The surface our binder covers is the open face of a β-sheet, where leucines and aromatic rings lie among histidines and other polar side chains, with loops around the rim. It belongs to a bacterial S-adenosylmethionine decarboxylase proenzyme.

Here is the target: MSHVGVHCLIELYGCPHEYLDDHALIQRLLREAAENAGATWLGQCSHRFEPQGVTALGLLAESHITVHTWPELGYAAADCFTCGDQAVAEDACKYLARELKATRTTLVRIPRALGLMPAEIEGINPADAHMCTHTVEVEEYTDAAVHSGL

And here is the starting design, a helical minibinder of 92 residues: SREIRMVLRIMISVMASFDYFVNMGRREAELREVLRQAFEQLGELARRAGPSPEEIEEMRRELRRVVREEFPEREELFSRLLDEAFEIVERQ

Predicted complex (target, then binder):
């Protein structure tokens, strides 16, 4: 049984306002992110905020995935937790960044003892989660297509 | 059982996610509604797994311990959500 889960958190910058305020799109992309990364989708809840913004949470067999959007800032934050293979959580986060057209992202990984039996977590300190941080900047947006005069 | 342990892990991970994003300044009231819906679904998943009375009490005890030790600033909210979820788990 795994002693450590990985909590991946990503911040997305420079996302188009219309994508971030599209409730149905956010719900669809969250599920696609999880399933394309290989997670098993169990259910979803979401909420559209007034005057804008979406929060969506997916329940996964391995854990969860969420996304929260601030369309007025072009900003979104997401997290995914997995037990074992951290590539699943990272792949899901990268999918969201790509599909929401983020021009810059940061990624943080926090090792956690969440979901362990009490005897298995006694040696794990929540403060240790900050010692394994990875930050990845991704800038994918370019305005080159505008120059063609289409 | 494996299913009960899975639900327990999901509940803990969802609480950690909520705690993180409230600290980022997202309005707590709106996030509470999404969290409530999630715990209702998790309670139903646990109920469908058919846990024994012993498994239910162990799960409740472990989750209450985690809330108290790891999320003390949210103890009232998380405890209430757990109580509501366990009402579902214990249904016929």
């Amino acid at each position: 049984m795994s002693h450590v889960g990985v909590h991946c958190l990503i911040e997305l910058y420079g996302c188009p306002h219309e994508y971030l305020d599209d409730h149905a799109l956010i719900q669809r992309l969250l599920r696609e992110a999880a399933e394309n990364a290989g997670a098993t989708w169990l259910g979803q809840c979401s909420h559209r905020f007034e005057p804008q913004g979406v929060t969506a949470l997916g329940l996964l067999a391995e854990s969860h995935i969420t996304v929260h959007t601030w369309p007025e800032l072009g900003y979104a934050a997401a997290d995914c937790f997995t037990c074992g293979d951290q590539a699943v959580a990272e792949d899901a986060c990268k999918y969201l960044a790509r599909e929401l057209k983020a021009t810059r992202t940061t990624l943080v990984r926090i090792p956690r003892a969440l979901g362990l039996m009490p005897a298995e977590i006694e040696g794990i300190n929540p403060a240790d989660a900050h010692m394994c941080t990875h930050t990845v900047e991704v800038e994918e947006y370019t305005d080159a297509a505008v120059h063609s005069g289409l | 059982s494996r299913e009960i342990r899975m639900v327990l892990r999901i509940m803990i991970s969802v609480m950690a996610s909520f705690d993180y994003f409230v600290n980022m300044g997202r309005r707590e009231a709106e996030l509470r509604e999404v969290l409530r819906q999630a715990f209702e679904q998790l309670g139903e998943l646990a109920r469908r797994a058919g846990p024994s009375p012993e498994e239910i009490e162990e799960m409740r005890r472990e989750l209450r311990r985690v809330v108290r030790e790891e999320f003390p600033e949210r103890e009232e909210l998380f405890s209430r959500l757990l109580d509501e979820a366990f009402e579902i788990v214990e249904r016929q």

Every structure and every change in binding we discuss is computed, and none is measured.

At the outset, the binder's first helix lies across the sheet, with Ser17 hydrogen-bonded to the target's Asp79 and Phe21 resting on the target's His68 and Ala77 to Asp79. The second helix covers the target's Cys45, Thr55, Leu57 and Leu59, and the third reaches a loop at the edge. Each variant is made from the running best and compared with it.

## Variant 1: I12L and A38S

We begin with I12L and A38S, which together score level with the starting design. At binder position 12, leucine keeps isoleucine's contact with the target's Leu114 and also reaches Gly115. Serine at 38 sits against the target's Leu57, as alanine does. The packing hardly changes, and we keep the starting design.

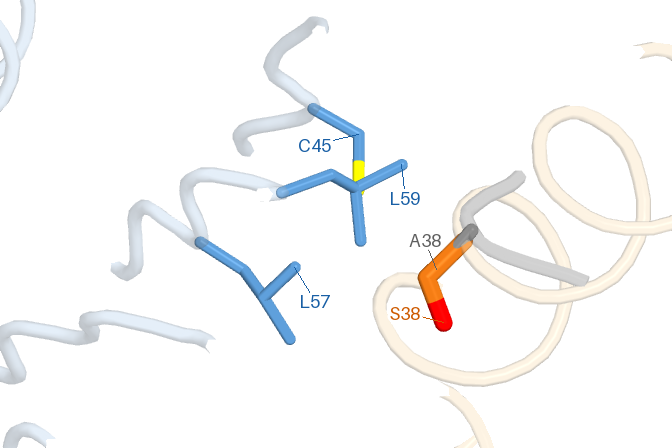
A38S beside the target's Cys45, Leu57 and Leu59, with the old side chain gray, the new one orange and target residues blue. The close-ups each come from a single predicted structure, whose polar contacts are dashed; only those that persist from model to model count as bonds in the text.

## Variant 2: M6L and Q41N

With M6L and Q41N, the design is predicted to bind far worse. In the running best, the binder's Met6 lies against the target's Leu42 and Ala61, while its Gln41 touches the target's Leu59 and hydrogen-bonds to the backbone of Gln44. Both replacements have less reach, which may matter, but the variant cannot be placed reliably on the target, so we have no new contacts to inspect. Both mutations are dropped.

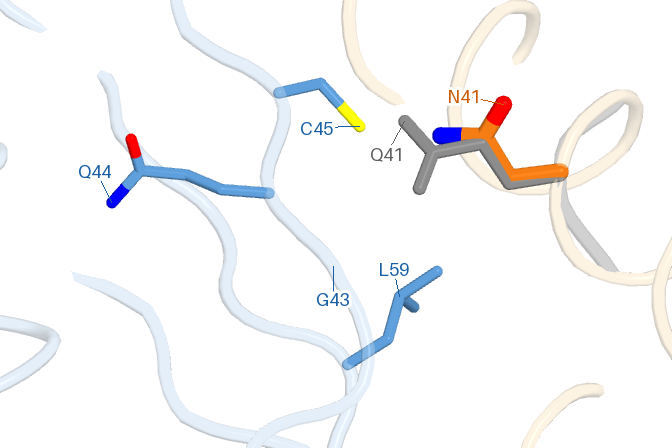
Q41N, with the variant laid onto the earlier design's pose, near the target's Gln44, Cys45 and Leu59.

## Variant 3: L45V and E70L

The pair L45V and E70L scores far below the running best. Beforehand, the binder's Leu45 only grazes the target's Leu42, and its Glu70 the target's Leu114. Afterwards, no trustworthy binding arrangement emerges. Such faint contacts do not explain so large a loss, and we keep neither mutation.

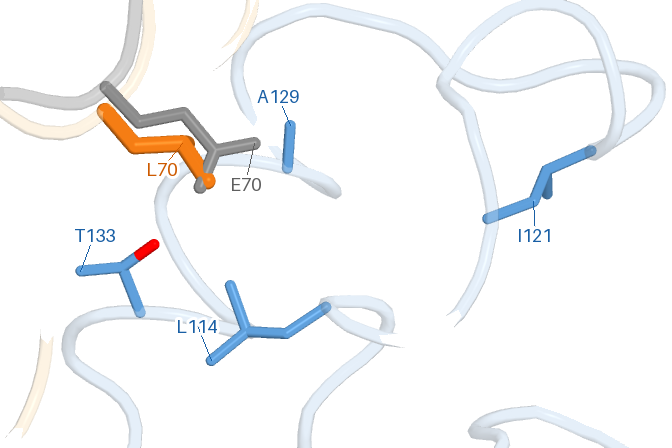
E70L near the target's Leu114, Ile121, Ala129 and Thr133.

## Variant 4: L8M, I10A and R26Y

Combining L8M, I10A and R26Y gives a design that is inferior by the score. In the binder's loop, Tyr26 keeps arginine's contact with the target's Trp70, adds Ala77 and hydrogen-bonds to Tyr75. Binder position 8 has no lasting contact either way, and position 10 stays marginal. Elsewhere, the binder's Ser13 and Ser17 gain hydrogen bonds to the target's His64, but its Val14 and Phe21 lose packing on the target's His64 and Ala78, respectively. Perhaps that loss outweighs the new bonds. The starting design stays.

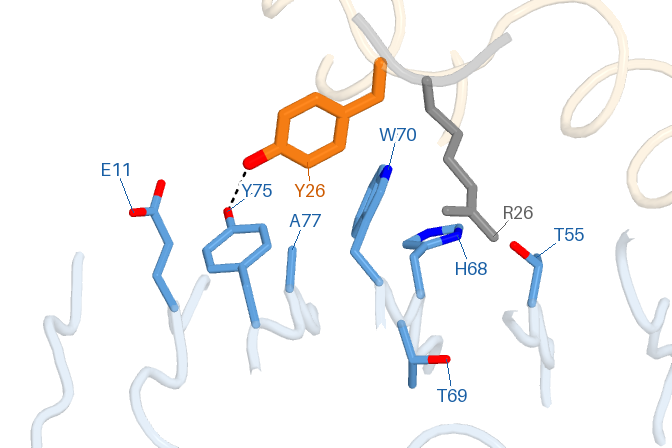
R26Y among target residues including Trp70, Tyr75 and Ala77.

## Variant 5: S13E and E30G

Next come S13E and E30G, and the variant scores above the running best. The binder's Glu13 stays against the target's Phe81 but gives up serine's hydrogen bonds to His64. Glycine at 30 only skims the target's Phe49, where glutamate packs. The binder's Val14 also loses the target's His64, and its Ala38 the target's Leu57. These losses leave the gain unexplained, but both mutations carry forward.

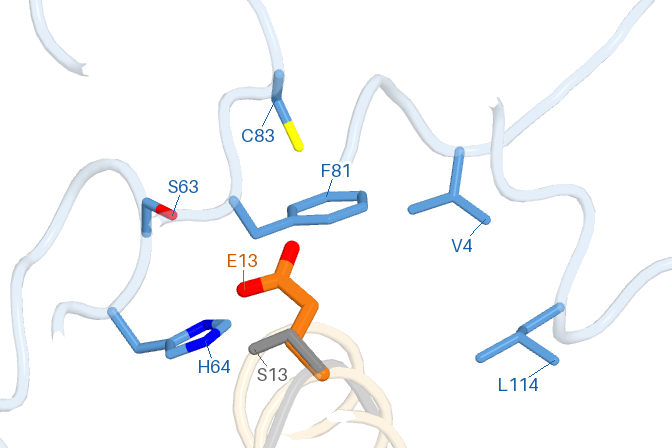
S13E near the target's Ser63, His64 and Phe81.

## Variant 6: M6R, V14I and L31D

Add M6R, V14I and L31D, and the design is predicted to bind better. The binder's Ile14, a carbon larger than valine, keeps the target's Leu57 and also reaches His64. At binder position 31, aspartate turns a packing contact with the target's Thr55 into a hydrogen bond, while arginine at 6 largely abandons methionine's contacts. Fuller packing and a polar partner for threonine are plausible reasons, though we cannot separate them. All three mutations join the running best.

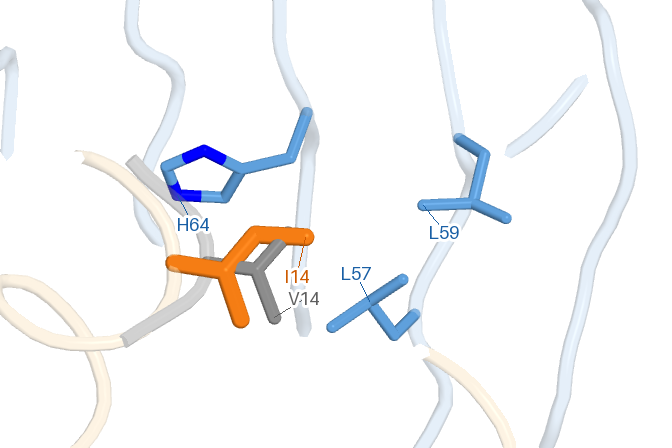
V14I beside the target's Leu57, Leu59 and His64.

## Variant 7: Q41M and L45R

Q41M with L45R proves superior by the score. The binder's Met41 loses glutamine's hydrogen bond but lies against the target's Cys45 as well as Leu59, a nonpolar patch suited to methionine. Where leucine at 45 hardly reaches the target, arginine hydrogen-bonds to the backbone of the target's Leu60 and Ala61. The binder's Arg6 also gains a salt bridge to the target's Glu62. Either mutation could be responsible, and we carry both forward.

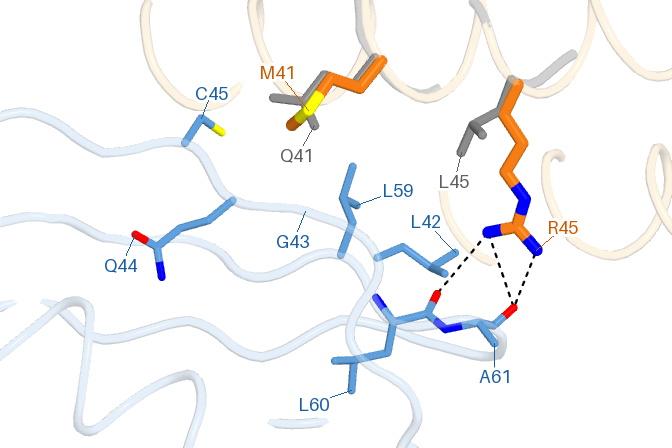
Q41M and L45R near the target's Cys45, Leu59, Leu60 and Ala61.

## Variant 8: R9P and E62D

Now take R9P and E62D, which score far below the running best. The binder's Arg9 has no stable contact at this stage, whereas proline meets the target's Leu116. Shortening the binder's Glu62 removes its light touch on the target's Gly115 and Met117. The binder shifts, its Ile12 leaving the target's Leu114 and its Val34 the target's Leu57, although its Glu13 gains a salt bridge to the target's Arg112. Proline lacks the backbone hydrogen that a helix needs, so distortion of the first helix is a likely cause. We discard the pair.

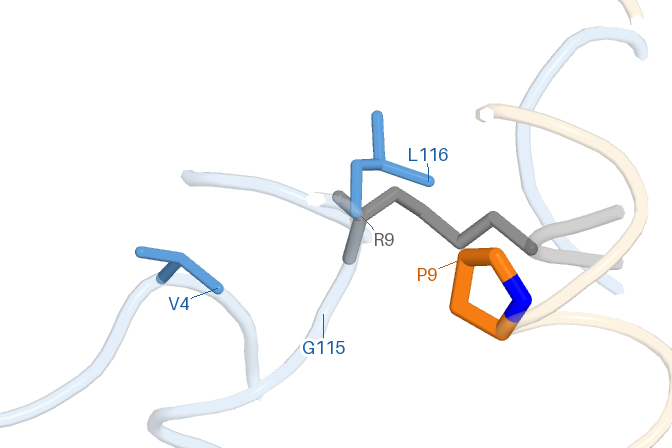
R9P near the target's Val4, Gly115 and Leu116.

## Variant 9: D31E and M41L

D31E and M41L leave predicted binding about the same. The binder's longer Glu31 keeps the hydrogen bond to the target's Thr55, bonds to His68 and rests on Phe49. Leucine at 41 holds the target's Leu59 but loses Cys45. A gain and a loss may cancel, or both may be minor. The running best stands.

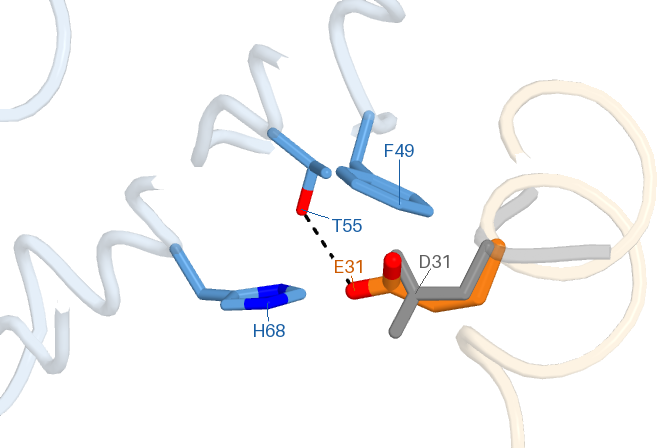
D31E with the target's Phe49, Thr55 and His68.

## Variant 10: I10V and R27Y

The variant carrying I10V and R27Y scores on a par with the running best. The binder's Arg27 lies against the target's Phe49 and Trp70 and hydrogen-bonds to Thr55 and the backbone of Thr69; tyrosine maintains none of this. Valine at 10 keeps the target's Ser63 but loses Glu62. The binder's Arg26 now meets the target's Trp70, which may partly compensate. Neither mutation is adopted.

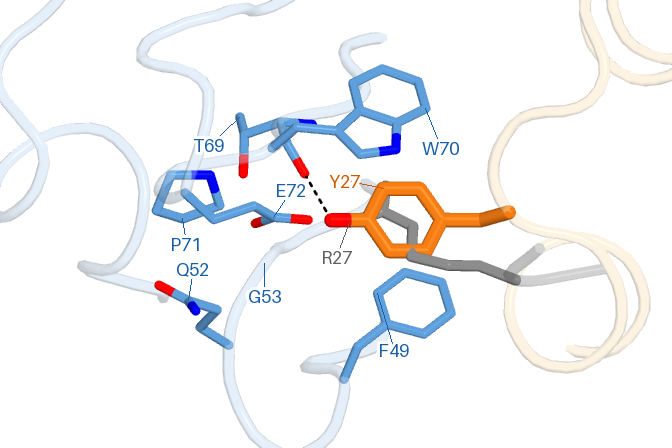
R27Y near the target's Phe49, Thr69 and Trp70.

## Variant 11: E13Y and F71I

By the score, E13Y with F71I is neither superior nor inferior. Tyrosine at binder position 13 rests on the target's Phe81, as glutamate and serine do, and isoleucine at 71 loses a faint contact with the target's Leu114. The binder's Phe18 settles onto the target's Thr55, Leu57 and His68 as its Val34 leaves Leu57. Packing is redistributed, and the running best remains.

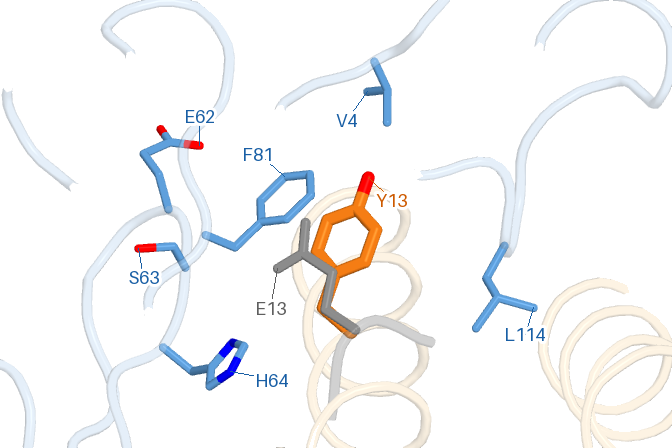
E13Y near the target's Ser63, His64 and Phe81.

## Variant 12: R27K, L42F and V66I

With R27K, L42F and V66I, predicted binding is far worse. Lysine at binder position 27 retains only the target's Phe49, but tyrosine there loses even more in a variant that scores level, so the missing arginine contacts are a weak explanation. The binder's Phe42 meets the target's Leu59, as leucine does, and its Ile66 loses a glancing contact with the target's Gly115. Extra bulk might disturb the helices, though the contacts do not show it. We drop all three.

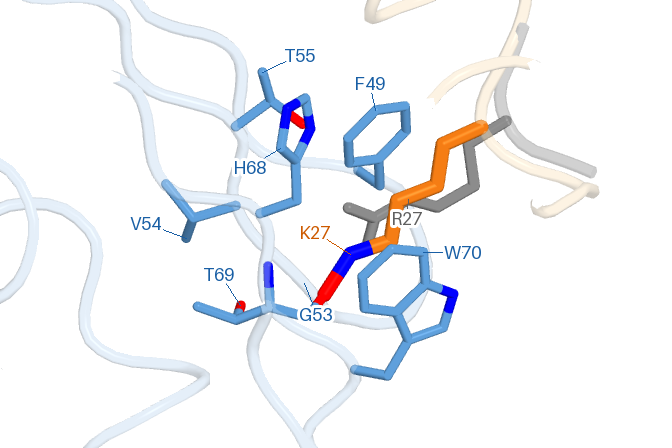
R27K among the target's Phe49, Thr55, Thr69 and Trp70.

## Variant 13: I12T, E62R and F71M

Together, I12T, E62R and F71M score about even with the running best. The binder's Arg62 engages a loop that glutamate only brushes, bonding to the backbone of the target's Gly115, lying on Met117 and forming a salt bridge with Glu120. Threonine at 12 still meets the target's Leu114, and methionine at 71 stays peripheral. The binder's Arg45, however, loses its bond to the target's Leu60, possibly offsetting the gains. Nothing carries forward.

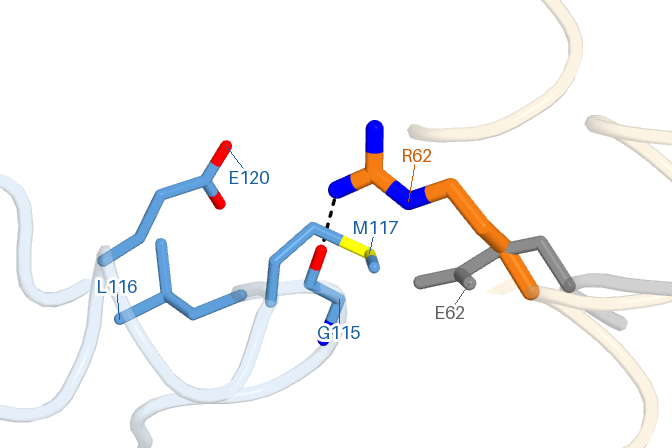
E62R beside the target's Gly115, Met117 and Glu120.

## Variant 14: I12V and D31E

Pairing I12V with D31E gives a design predicted to bind about as well as the running best. The binder's Val12 preserves the contact with the target's Leu114, and its Glu31 again adds the target's Phe49 and His68 to Thr55. With a different partner mutation, those extra contacts still bring no evident benefit, so we keep the running best.

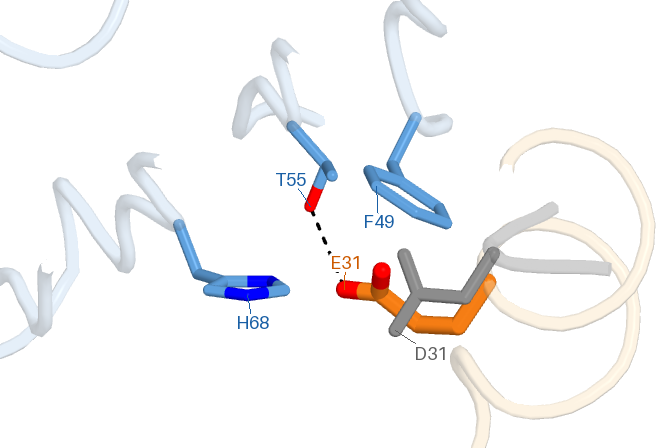
D31E facing the target's Phe49, Thr55 and His68.

## Variant 15: A16E and A38G

A16E and A38G make no clear difference to the score. Glutamate at binder position 16 trades alanine's contact with the target's Phe81 for a salt bridge with Arg112. Glycine at 38 removes the methyl group that rests on the target's Leu57. The new charge pair may balance the lost packing, and neither mutation is kept.

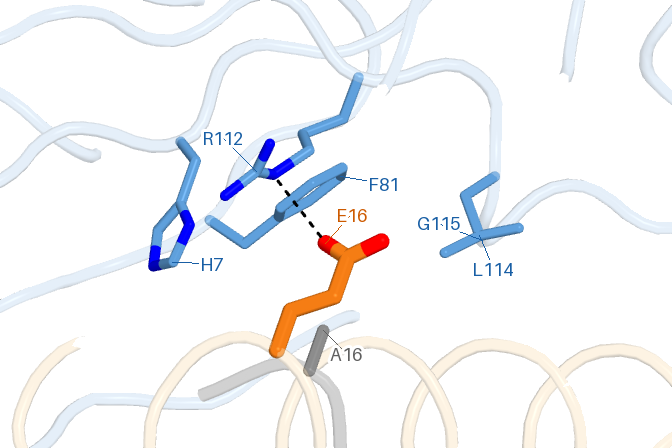
A16E near the target's Phe81, Arg112 and Leu114.

## What the target asks of a binder

The overall best is variant 7, which carries M6R, S13E, V14I, E30G, L31D, Q41M and L45R. It scores far above the start, and its interface is predicted with confidence.

Here is its sequence: SREIRRVLRIMIEIMASFDYFVNMGRREAGDREVLRQAFEMLGERARRAGPSPEEIEEMRRELRRVVREEFPEREELFSRLLDEAFEIVERQ

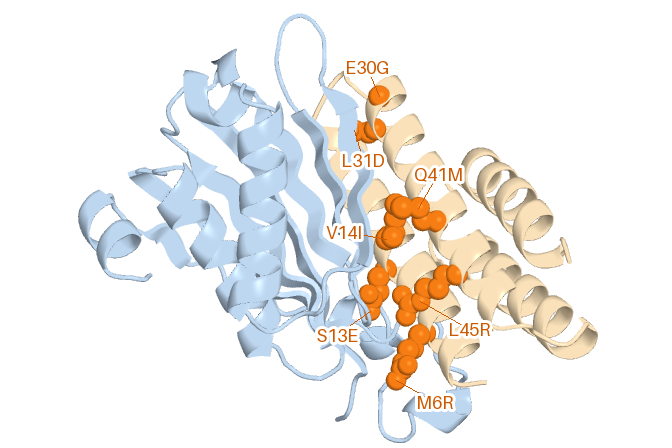
The final complex, with the target pale blue, the binder pale orange and side chains that differ from the start as orange spheres.

The predictions favor a nonpolar center. The binder's Ile14, Val34, Ala38, Met41 and Leu42 cover the target's Cys45, Leu57 and Leu59, and leucine also appears acceptable at 41. The binder's aromatic Tyr20 and Phe21 cover the target's Leu9, and its Ser17 bonds to the target's Asp79, although no variant tests these three positions.

Around that center, the favored designs supply polar partners: an acid at binder position 31 for the target's Thr55, arginine at 45 for the backbone of the target's Leu60 and Ala61, and arginine at 6 for the target's Glu62. These mutations arrive in groups, so their individual worth is an inference. Binder positions 12 and 13 accept varied side chains, and added salt bridges from 16 or 62 bring no clear gain in the combinations tried.

The predictions caution against proline within the first helix, and against the combinations that put asparagine at 41, valine at 45 or phenylalanine at 42. What they favor is intact helices, close nonpolar packing on the sheet, and polar side chains that reach partners at its edges.